Picture a broad, mixed patch on the target: greasy strands and a helix face in the middle, charged residues along one side, and a long loop folded over the edge. That patch belongs to an L-rhamnose mutarotase from Chitinophagaceae, an enzyme that interconverts the two ring forms of the sugar L-rhamnose. Our binder was a nanobody, a single antibody domain that grips mostly through three loops, CDR1 to CDR3.

Every structure, and every rise, fall or standstill in affinity I report, was computed, not measured.

The target sequence: MRFLNKYLFAFMLLAACRQPVSTKARDVVMVVNLVDDSVKVRQYLAYHQNVWPEVEAGFRKAGYKNIRLYRCERTVVMIVTVPADADLAAMGRTAEAYDPRCGAWNRMMDAYQVGVPGTQPGQKWVQADLFYQFKADTTGTVSRNPAGKAP

The starting nanobody: QVQLQESGGGLVQTGGSLRLSCKASGRISDFRLMAWSRQAPGKQREFVASILSSGDRTYYSGSVKGRFTVSRDNAKETVYLQMNDLKPEDSAVYYCAAFGYFSLTSSIDDADYWGRGTQVTVSS

Modelled complex:
Amino acid sequence: MRFLNKYLFAFMLLAACRQPVSTKARDVVMVVNLVDDSVKVRQYLAYHQNVWPEVEAGFRKAGYKNIRLYRCERTVVMIVTVPADADLAAMGRTAEAYDPRCGAWNRMMDAYQVGVPGTQPGQKWVQADLFYQFKADTTGTVSRNPAGKAP
Amino acid sequence: QVQLQESGGGLVQTGGSLRLSCKASGRISDFRLMAWSRQAPGKQREFVASILSSGDRTYYSGSVKGRFTVSRDNAKETVYLQMNDLKPEDSAVYYCAAFGYFSLTSSIDDADYWGRGTQVTVSS
């Protein structure tokens, strides 16, 4: 009887090691325009060659996994990677509050940024919707599980 | 953390006026945008008016433009909504909202801070 209890205990420990997969991530895609002023556009890009250390430290404190900025003409696309269950509003507050220079940076950036089509009154950034995704590694298995993610 | 508290709601007759106040526990100049939203029973929350921290630029929904005026007093840390020529359709709970300079949630429904709301009821 004691040997059976030992095996049951070991089996329970092995089952406990199969905890849910953690650290899923998701992308948030944001779009903004820059002001119609080529000098200011160049200044905006130049500032991003040396983002202030306190701003980047604020991003780390808030838990952003990755931030990428792309530009086409006056349009900027920002791709932010966050934990899958992240509260974006709380993360943004944490990053901005980390150091007075974080708020100062964000206020300076605001002067270069304007709204795009779909911007709500007084706002500037628009979150882009995912409407198509291709996953190369989900061929046969995906066909048996048609509940693929859709917006 | 910043707290927002609305006041000035109540019962008013059609054609009447009310002035709502939103008092902040912190500096309203530290926010990029302050906004008023409203929600009637069984309806989605909707944008009413907003005011930028820089330049005092204002924005209004089509349903309130020309009747409502948003303003602010930085010395009192207060945002106002002057509501004139009130209609029964204006009856709702009115919410004050604030947006920081770095917000990845651009929807008016995802503000960084919300007040608890004040009821406005416009009788026929």
């Amino acid at each position: 009887m004691r040997f059976l209890n030992k095996y049951l205990f070991a089996f329970m420990l092995l089952a406990a090691c199969r905890q849910p997969v953690s650290t899923k991530a998701r992308d948030v895609v944001m779009v903004v325009n820059l002001v119609d002023d080529s000098v200011k556009v160049r200044q905006y890009l130049a500032y991003h060659q040396n983002v202030w250390p306190e701003v980047e430290a604020g991003f780390r404190k808030a838990g952003y996994k990755n931030i990428r900025l792309y530009r086409c003409e006056r349009t900027v696309v920002m791709i932010v990677t966050v934990p899958a269950d992240a509260d974006l509003a709380a993360m943004g507050r944490t990053a901005e509050a980390y150091d007075p220079r974080c708020g100062a940076w964000n206020r300076m950036m605001d002067a270069y940024q304007v709204g795009v089509p779909g911007t709500q009154p007084g706002q500037k950034w628009v979150q882009a919707d995912l409407f198509y995704q291709f996953k190369a590694d989900t061929t046969g298995t995906v066909s048996r599980n048609p509940a693929g993610k859709a917006p | 953390q910043v707290q927002l508290q609305e006041s000035g709601g109540g019962l008013v007759q059609t054609g009447g006026s009310l002035r709502l106040s939103c008092k902040a526990s912190g500096r309203i100049s530290d926010f990029r945008l302050m906004a008023w939203s409203r929600q009637a029973p069984g309806k989605q929350r909707e944008f009413v008016a907003s005011i930028l921290s820089s330049g005092d630029r204002t924005y209004y929904s089509g349903s309130v433009k020309g009747r409502f005026t948003v303003s602010r007093d930085n010395a009192k840390e207060t945002v106002y909504l002057q509501m004139n020529d009130l209609k029964p359709e204006d009856s709702a709970v009115y919410y004050c909202a604030a947006f920081g300079y770095f917000s990845l949630t651009s929807s008016i429904d995802d503000a960084d801070y919300w007040g608890r709301g004040t009821q406005v009821t416009v009788s026929s």

Residues are numbered sequentially along each chain, so the nanobody numbers do not follow an antibody scheme.

On the target, V28, M30, M78 and V80 came from strands, and F59, L88, A89, G92, R93, E96, N106, R107 and D110 from helices. Y64 and the stretch from Q120 to Q127 lay in loops. In the starting model, binder R32 in CDR1 formed a salt bridge with target D110 and hydrogen-bonded to the backbone of G122, although it also sat near the like-charged K124. Binder L33 packed against G122 and Q123. CDR3 did most of the remaining work: Y101 lay over N106, R107 and D110, F102 against F59, Y64 and N106, and L104 against Y64 and V80. This was our first baseline. Each candidate changed the baseline of the moment, and replaced it only if it ranked higher.

## Candidate 1: L33R/S107G

The first candidate combined L33R in CDR1 with S107G in CDR3, and its predicted affinity was lower. L33 had packed on target G122 and Q123; R33 kept only G122. S107 had barely brushed Q120 and Q123, and G107 kept just a trace of Q123. Nearby, F99 lost its packing on Q123 and I108 its backbone hydrogen bond to Q120. A likely reason is that a charged side chain suited this spot less well than a greasy one, though the two mutations were not separated. The baseline stayed.

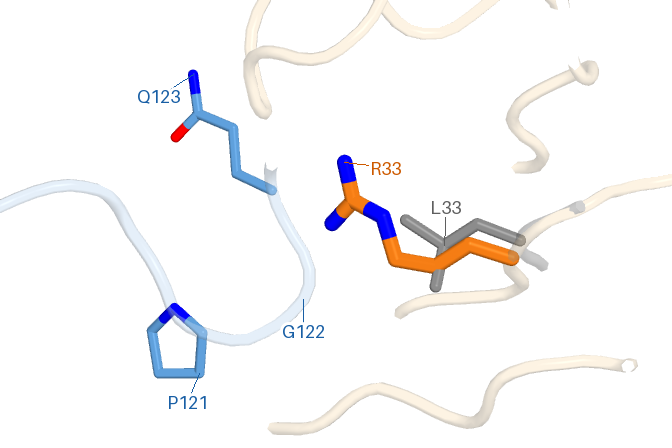
Close-up of L33R, with the old side chain in gray, the new one in orange and target residues P121, G122 and Q123 in blue. Here and below, any dashes link polar atoms that lie close in one sampled model; the text goes by what most predictions agree on, which may be fewer bonds.

## Candidate 2: Y101I/L104I/S107L

Next came three CDR3 mutations together, Y101I, L104I and S107L, and predicted affinity was much lower. The model could not place this variant with confidence, so we can only describe what was at stake. Y101 had packed on target N106, R107 and D110, with its backbone hydrogen-bonded to E96. L104 had packed on Y64 and V80, while S107 sat at the margin. Losing the aromatic ring at 101 may have hurt, but three changes at once left the blame shared. The baseline did not move.

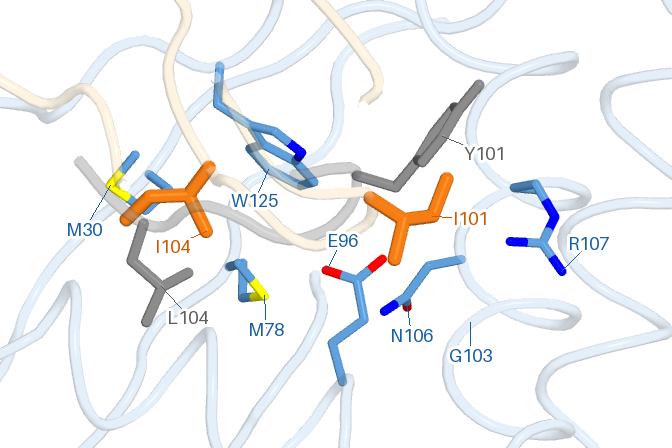
Close-up of Y101I and L104I, laid onto the earlier design's pose, with target residues M30, M78, E96, G103, N106, R107 and W125.

## Candidate 3: R32Y/L104G

This one paired R32Y in CDR1 with L104G in CDR3. Again the predicted affinity was much lower, and no trustworthy pose emerged. R32 had supplied the salt bridge to target D110, the hydrogen bond to the backbone of G122 and packing on K124. Tyrosine carries no positive charge to answer D110, and glycine has no side chain to fill the place of L104 beside Y64 and V80. Either loss could plausibly have contributed. We kept the baseline.

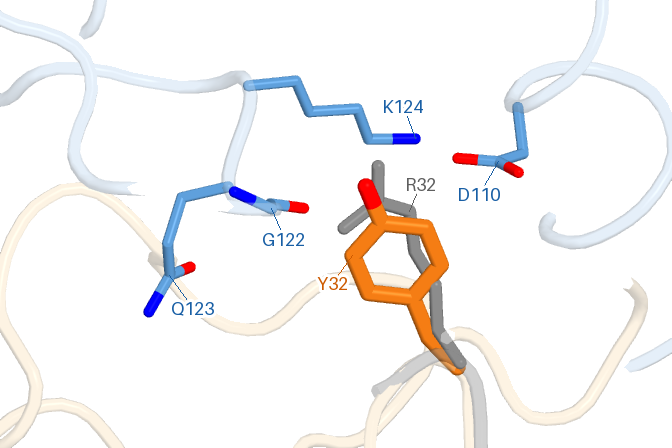
Close-up of R32Y, laid onto the earlier design's pose, with target residues D110, G122, Q123 and K124.

## Candidate 4: R32Y/T105Y/I108P

R32Y returned, now with T105Y and I108P in CDR3, and predicted affinity was once more much lower. The placement was too uncertain to read new contacts from. Before the change, R32 held its charged and polar contacts with D110 and G122, T105 only grazed target A89, and the backbone of I108 hydrogen-bonded to Q120. The missing positive charge at 32 was again a reasonable suspect, but this candidate could not clear or convict the other two mutations. The baseline remained the original design.

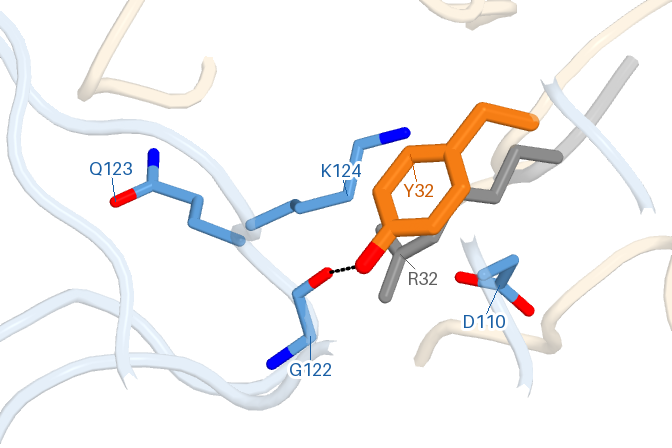
Close-up of R32Y, with target residues D110, G122, Q123 and K124.

## Candidate 5: F99Y/I108P/Y113Q

Here three CDR3 positions changed: F99Y, I108P and Y113Q. Predicted affinity was higher, and all three mutations went into the new baseline. Y99 still packed on target Q123. P108 gave up the backbone hydrogen bond to Q120 but packed on that same residue. Q113 merely skimmed R93, where Y113 had packed, while framework residue Q1 now packed on R93 and hydrogen-bonded to it.

There were costs too: the backbone bond from Y101 to E96 disappeared, as did the packing of L104 on Y64 and of D112 on R93. F102 gained M78. The contacts pointed both ways and did not really explain the rise. They did show that proline at 108 could be accommodated, at least in this company.

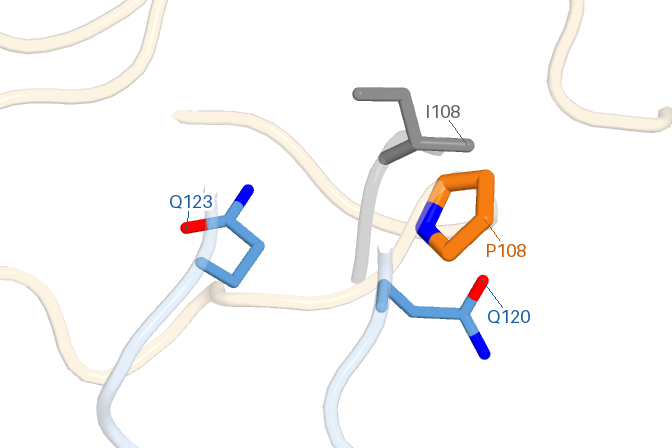
Close-up of I108P, with target residues Q120 and Q123.

## Candidate 6: Y101F/D110I

On that baseline we tried Y101F with D110I, both in CDR3. Predicted affinity was higher again, and both mutations were carried forward. F101 covered the same target residues as Y101 had: N106, R107 and D110. Binder D110 had made no steady contact, whereas I110 packed on M30 and L88. Greasy against greasy is a sensible reason for the gain, though the pair was never split.

The whole pose also shifted. F47 picked up Q120, F102 picked up G92 and S103 picked up W125. In exchange, F102 left M78, L104 left L88, and S106 lost its hydrogen bond to the backbone of W125.

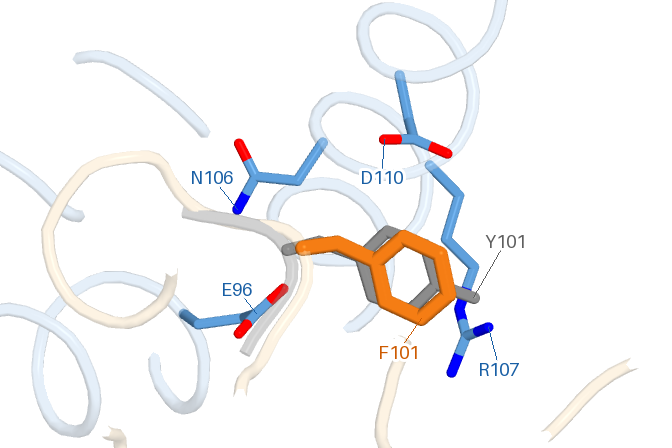
Close-up of Y101F, with target residues E96, N106, R107 and D110.

## Candidate 7: R32Y/L33T/F101Y

This candidate changed two neighbors in CDR1, R32Y and L33T, and turned 101 back with F101Y. Predicted affinity was much lower, and the model offered no dependable placement. At stake were the salt bridge from R32 to target D110, the packing of L33 on G122 and Q123, and the aromatic cover over N106, R107 and D110. Since tyrosine had already served at 101 in earlier baselines, the loss of charge and greasy surface in CDR1 looked the likelier cause. The baseline held.

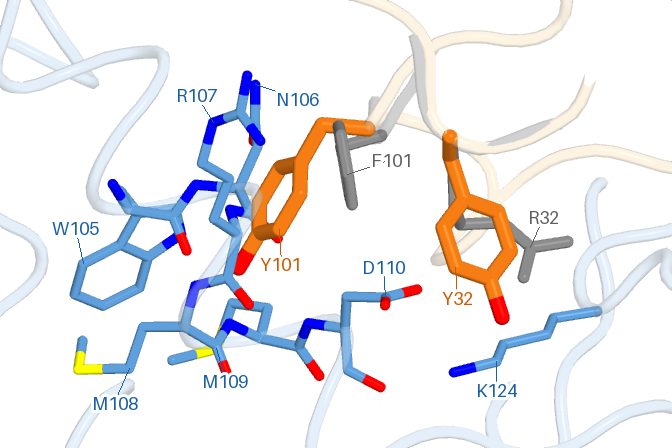
Close-up of R32Y and F101Y, laid onto the earlier design's pose, with target residues W105, N106, R107, M108, M109, D110 and K124.

## Candidate 8: Y99L/D109E

Y99L and D109E, both in CDR3, came next, and predicted affinity was much lower. Y99 had packed on target Q123; L99 found no steady partner. D109 had only grazed A150, and E109 touched nothing reliably. The pose shifted, with Q1 losing its packing on R93 and F47 its packing on Q120. F102 gained M78 and L104 gained L88, while R32 moved away from K124, yet the ranking still fell. The loss of the aromatic ring at 99 may be part of the story. The baseline was unchanged.

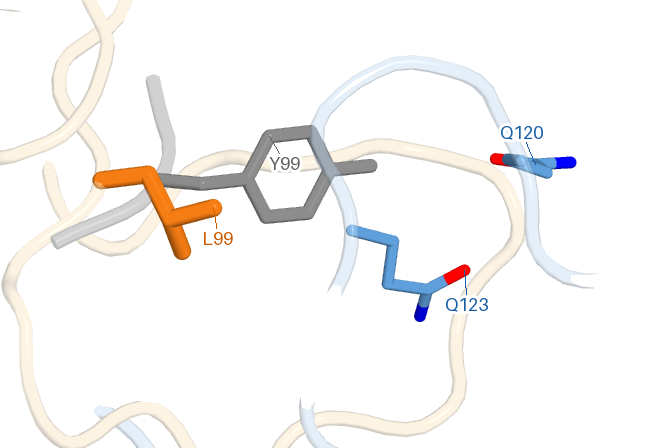
Close-up of Y99L, with target residues Q120 and Q123.

## Candidate 9: F101P/F102L

Two adjacent aromatics in CDR3 were replaced here, by F101P and F102L, and predicted affinity was much lower. No confident model came back. F101 had covered target N106, R107 and D110, and F102 had nestled among F59, Y64, G92 and N106. Proline and leucine both lack an aromatic ring, so the pair stripped two broad, flat surfaces from the middle of the interface. That is probably enough to account for the fall, though not to divide it between them. We stayed with the baseline.

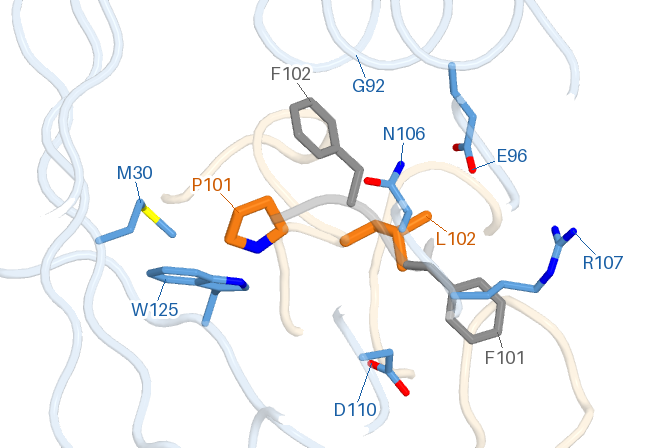
Close-up of F101P and F102L, with target residues M30, G92, E96, N106, R107, D110 and W125.

## Candidate 10: R32Y/S107D

R32Y appeared again, this time beside S107D in CDR3. Predicted affinity was much lower, with no reliable pose. R32 was still bridging to target D110 and bonding to the backbone of G122. S107, marginal at the start, now packed on W125 and V126. Removing a positive charge from one place and setting a negative one beside greasy residues in another may both have hurt. The baseline carried on as before.

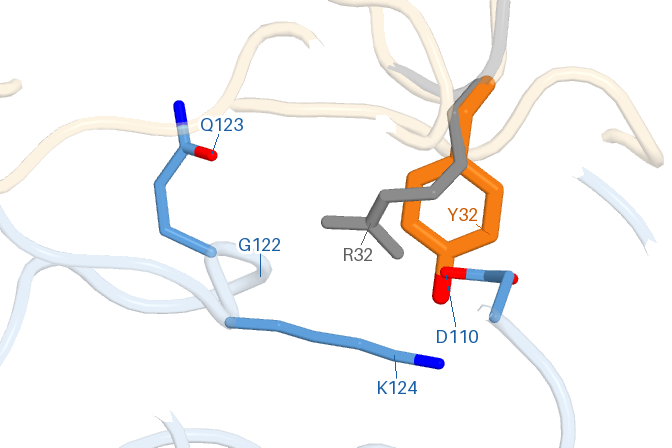
Close-up of R32Y, laid onto the earlier design's pose, with target residues D110, G122, Q123 and K124.

## Candidate 11: R32P/Y59S/T105L

One mutation fell in each loop: R32P in CDR1, Y59S in CDR2 and T105L in CDR3. Predicted affinity was much lower, and the placement was not credible. R32 had its usual charged and polar contacts, Y59 packed on target P121 and G122, and T105 packed on G92. Proline, like tyrosine, cannot replace arginine's charge, and serine offers far less surface than tyrosine. Those two losses were plausible causes, but the test did not rank them. Nothing was carried forward.

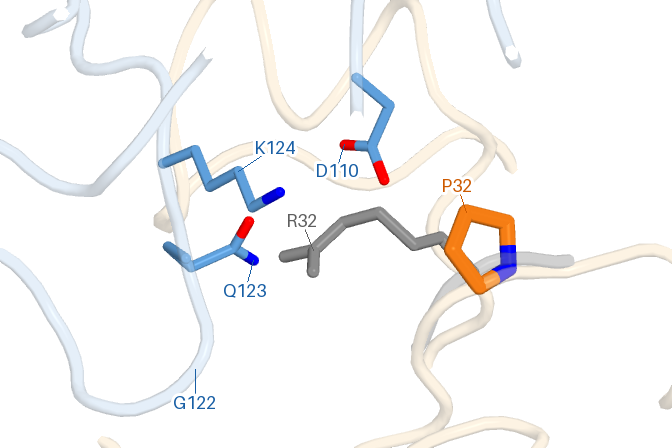
Close-up of R32P, laid onto the earlier design's pose, with target residues D110, G122, Q123 and K124.

## Candidate 12: S103Y/A111F

S103Y and A111F put large rings at two small CDR3 positions. Predicted affinity was much lower, and the model lost its confident placement. S103 had packed on target W125, and A111 had lightly touched A89. The simplest inference is size: side chains this bulky may not have fitted where serine and alanine had. The baseline kept both small residues.

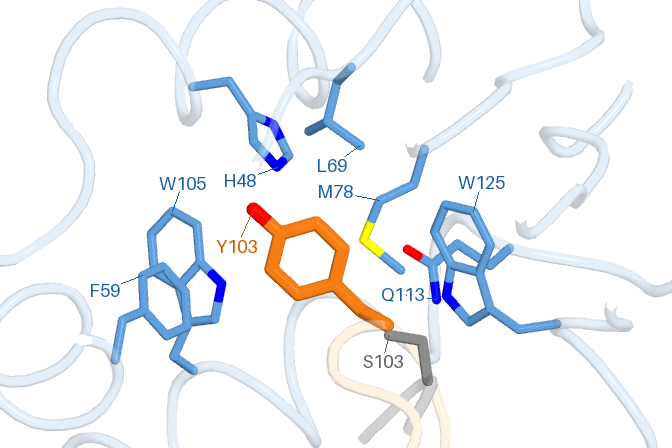
Close-up of S103Y, with target residues H48, F59, L69, M78, W105, Q113 and W125.

## Candidate 13: Y59M/A111M

Y59M in CDR2 joined A111M in CDR3, and predicted affinity was much lower. Once more there was no pose to trust. Y59 had packed on target P121 and G122, while A111 only brushed A89. Methionine is greasy but not aromatic, so it may have been a poor stand-in at 59; at 111 it was also much larger than alanine. Either could have done the damage. The baseline stood.

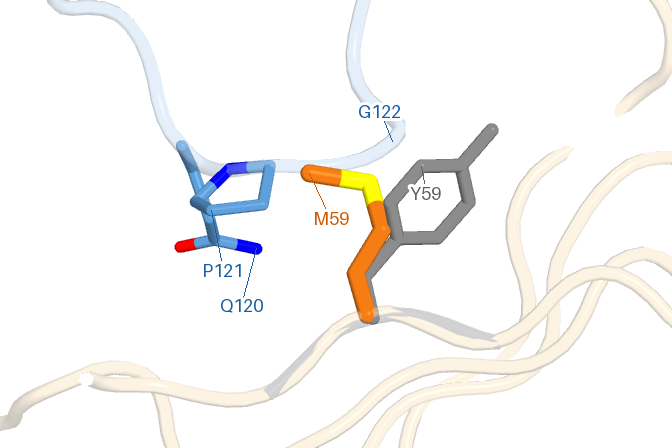
Close-up of Y59M, laid onto the earlier design's pose, with target residues Q120, P121 and G122.

## Candidate 14: L33T/S106L

L33T in CDR1 was combined with S106L in CDR3, and predicted affinity was much lower, again without a confident pose. L33 had packed on target G122 and Q123, and S106 had lightly met Q123 and W125. Threonine is smaller and more polar than leucine, which may have weakened the CDR1 contact. The part played by S106L stayed open. We kept the baseline.

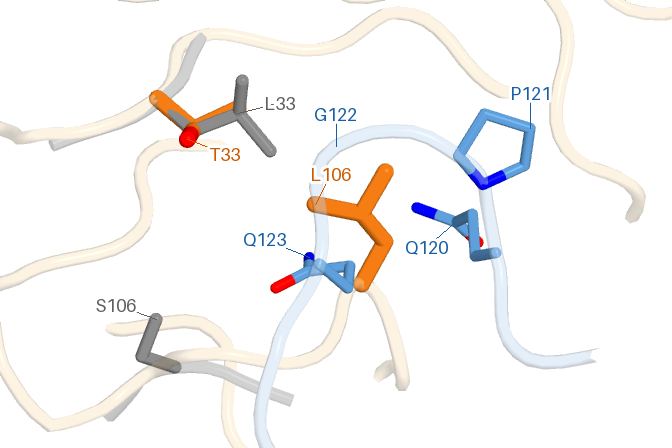
Close-up of L33T and S106L, laid onto the earlier design's pose, with target residues P121, G122, Q120 and Q123.

## Candidate 15: L104M/A111P

L104M and A111P, both in CDR3, were tested together. Predicted affinity was higher, and both entered the baseline. L104 had packed on target M30, Y64, M78 and V80; M104 packed on Y64 and L88 instead. P111 touched A89 as lightly as alanine had, and I110 lost its contact with M30. On paper that is less contact, not more, so the contacts do not explain the improvement.

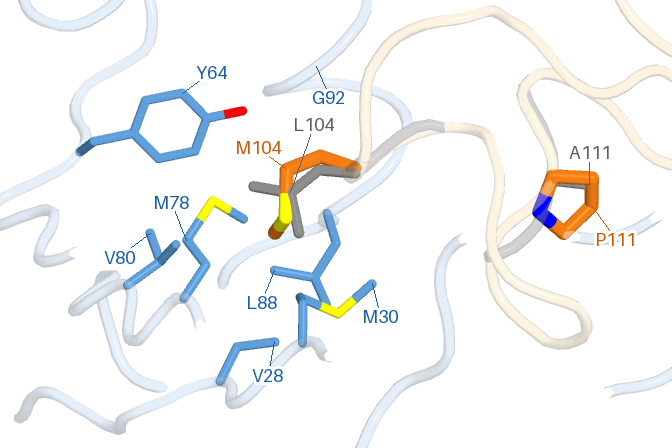
Close-up of L104M and A111P, with target residues V28, M30, Y64, M78, V80, L88 and G92.

## Candidate 16: Y99T/D112S

In CDR3, Y99T met D112S, and predicted affinity was much lower, with no confident placement. Y99 had packed on target Q123. D112 had held R93 through a salt bridge, packing and a backbone hydrogen bond. Serine has no negative charge to pair with R93, and threonine no ring to lay on Q123, so both changes were plausible contributors. The baseline was kept.

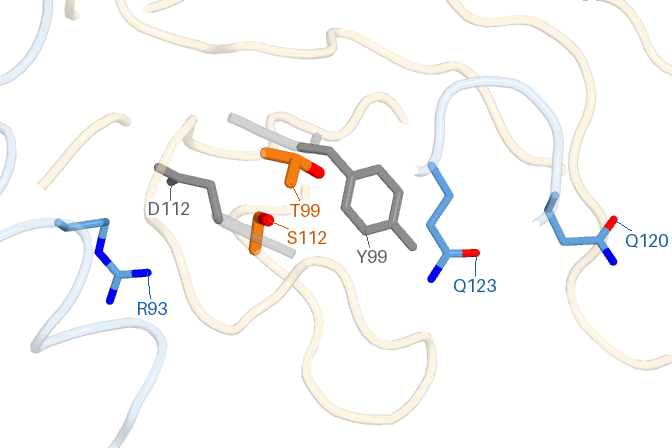
Close-up of Y99T and D112S, with target residues R93, Q120 and Q123.

## Candidate 17: Y99N/M104I

Y99N and M104I came as a CDR3 pair, and predicted affinity was much lower. N99 did form a hydrogen bond with target Q123, in place of the packing by Y99. I104 left Y64 and L88 for M78 and V80. Elsewhere, T105 lost G92, S107 lost V126, and the salt bridge between D112 and R93 was gone. One new polar contact evidently did not make up for the rest. The baseline was not replaced.

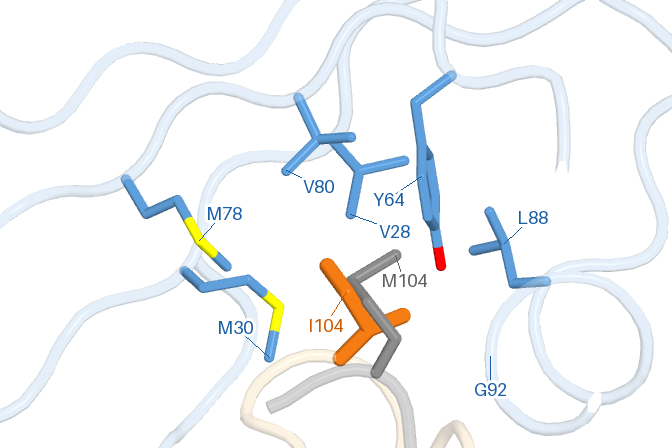
Close-up of M104I, with target residues V28, M30, Y64, M78, V80, L88 and G92.

## The design we ended with

The best design was therefore the baseline set by L104M/A111P. Relative to the start it carried F99Y, Y101F, L104M, I108P, D110I, A111P and Y113Q, and its predicted affinity was much higher.

The final sequence: QVQLQESGGGLVQTGGSLRLSCKASGRISDFRLMAWSRQAPGKQREFVASILSSGDRTYYSGSVKGRFTVSRDNAKETVYLQMNDLKPEDSAVYYCAAYGFFSMTSSPDIPDQWGRGTQVTVSS

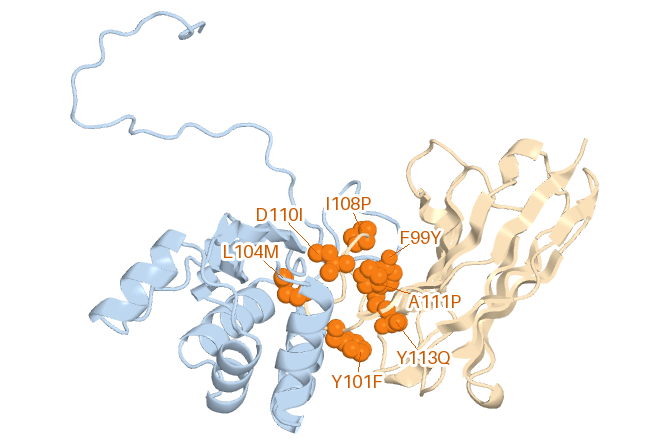
The whole final complex, with the target in pale blue, the binder in pale orange and the side chains that differ from the start as orange spheres.

## What this target wants from a binder

The predictions favored a CDR3 with aromatics at its core. Position 101 wanted a flat ring over target N106, R107 and D110; phenylalanine and tyrosine both served, while isoleucine and proline appeared only in candidates that fell. F102 filled the pocket around F59 and Y64. At 99, a ring against Q123 was preferred to leucine, threonine or asparagine. Position 104 favored a long, flexible, greasy side chain, leucine or methionine, over isoleucine or glycine. Isoleucine at 110 suited the greasy neighborhood of L88 and A89.

In CDR1, arginine at 32 was worth keeping: every candidate that lost it fell steeply, though always with other mutations alongside. Its salt bridge to target D110 was absent from the final model, so the hydrogen bond to the backbone of G122 may matter as much. Leucine at 33 and tyrosine at 59 were similarly favored for covering the G122 loop. The negative charge of D112 suited R93.

What to avoid, on these predictions, was bulk at 103 and 111, charge at 33, and a negative charge at 107 beside W125 and V126. Proline was acceptable at 108 and 111, but not evidently at 32 or 101. Nearly all of this rests on mutations tested in groups, so treat each lesson as a strong hint, and test the single changes first.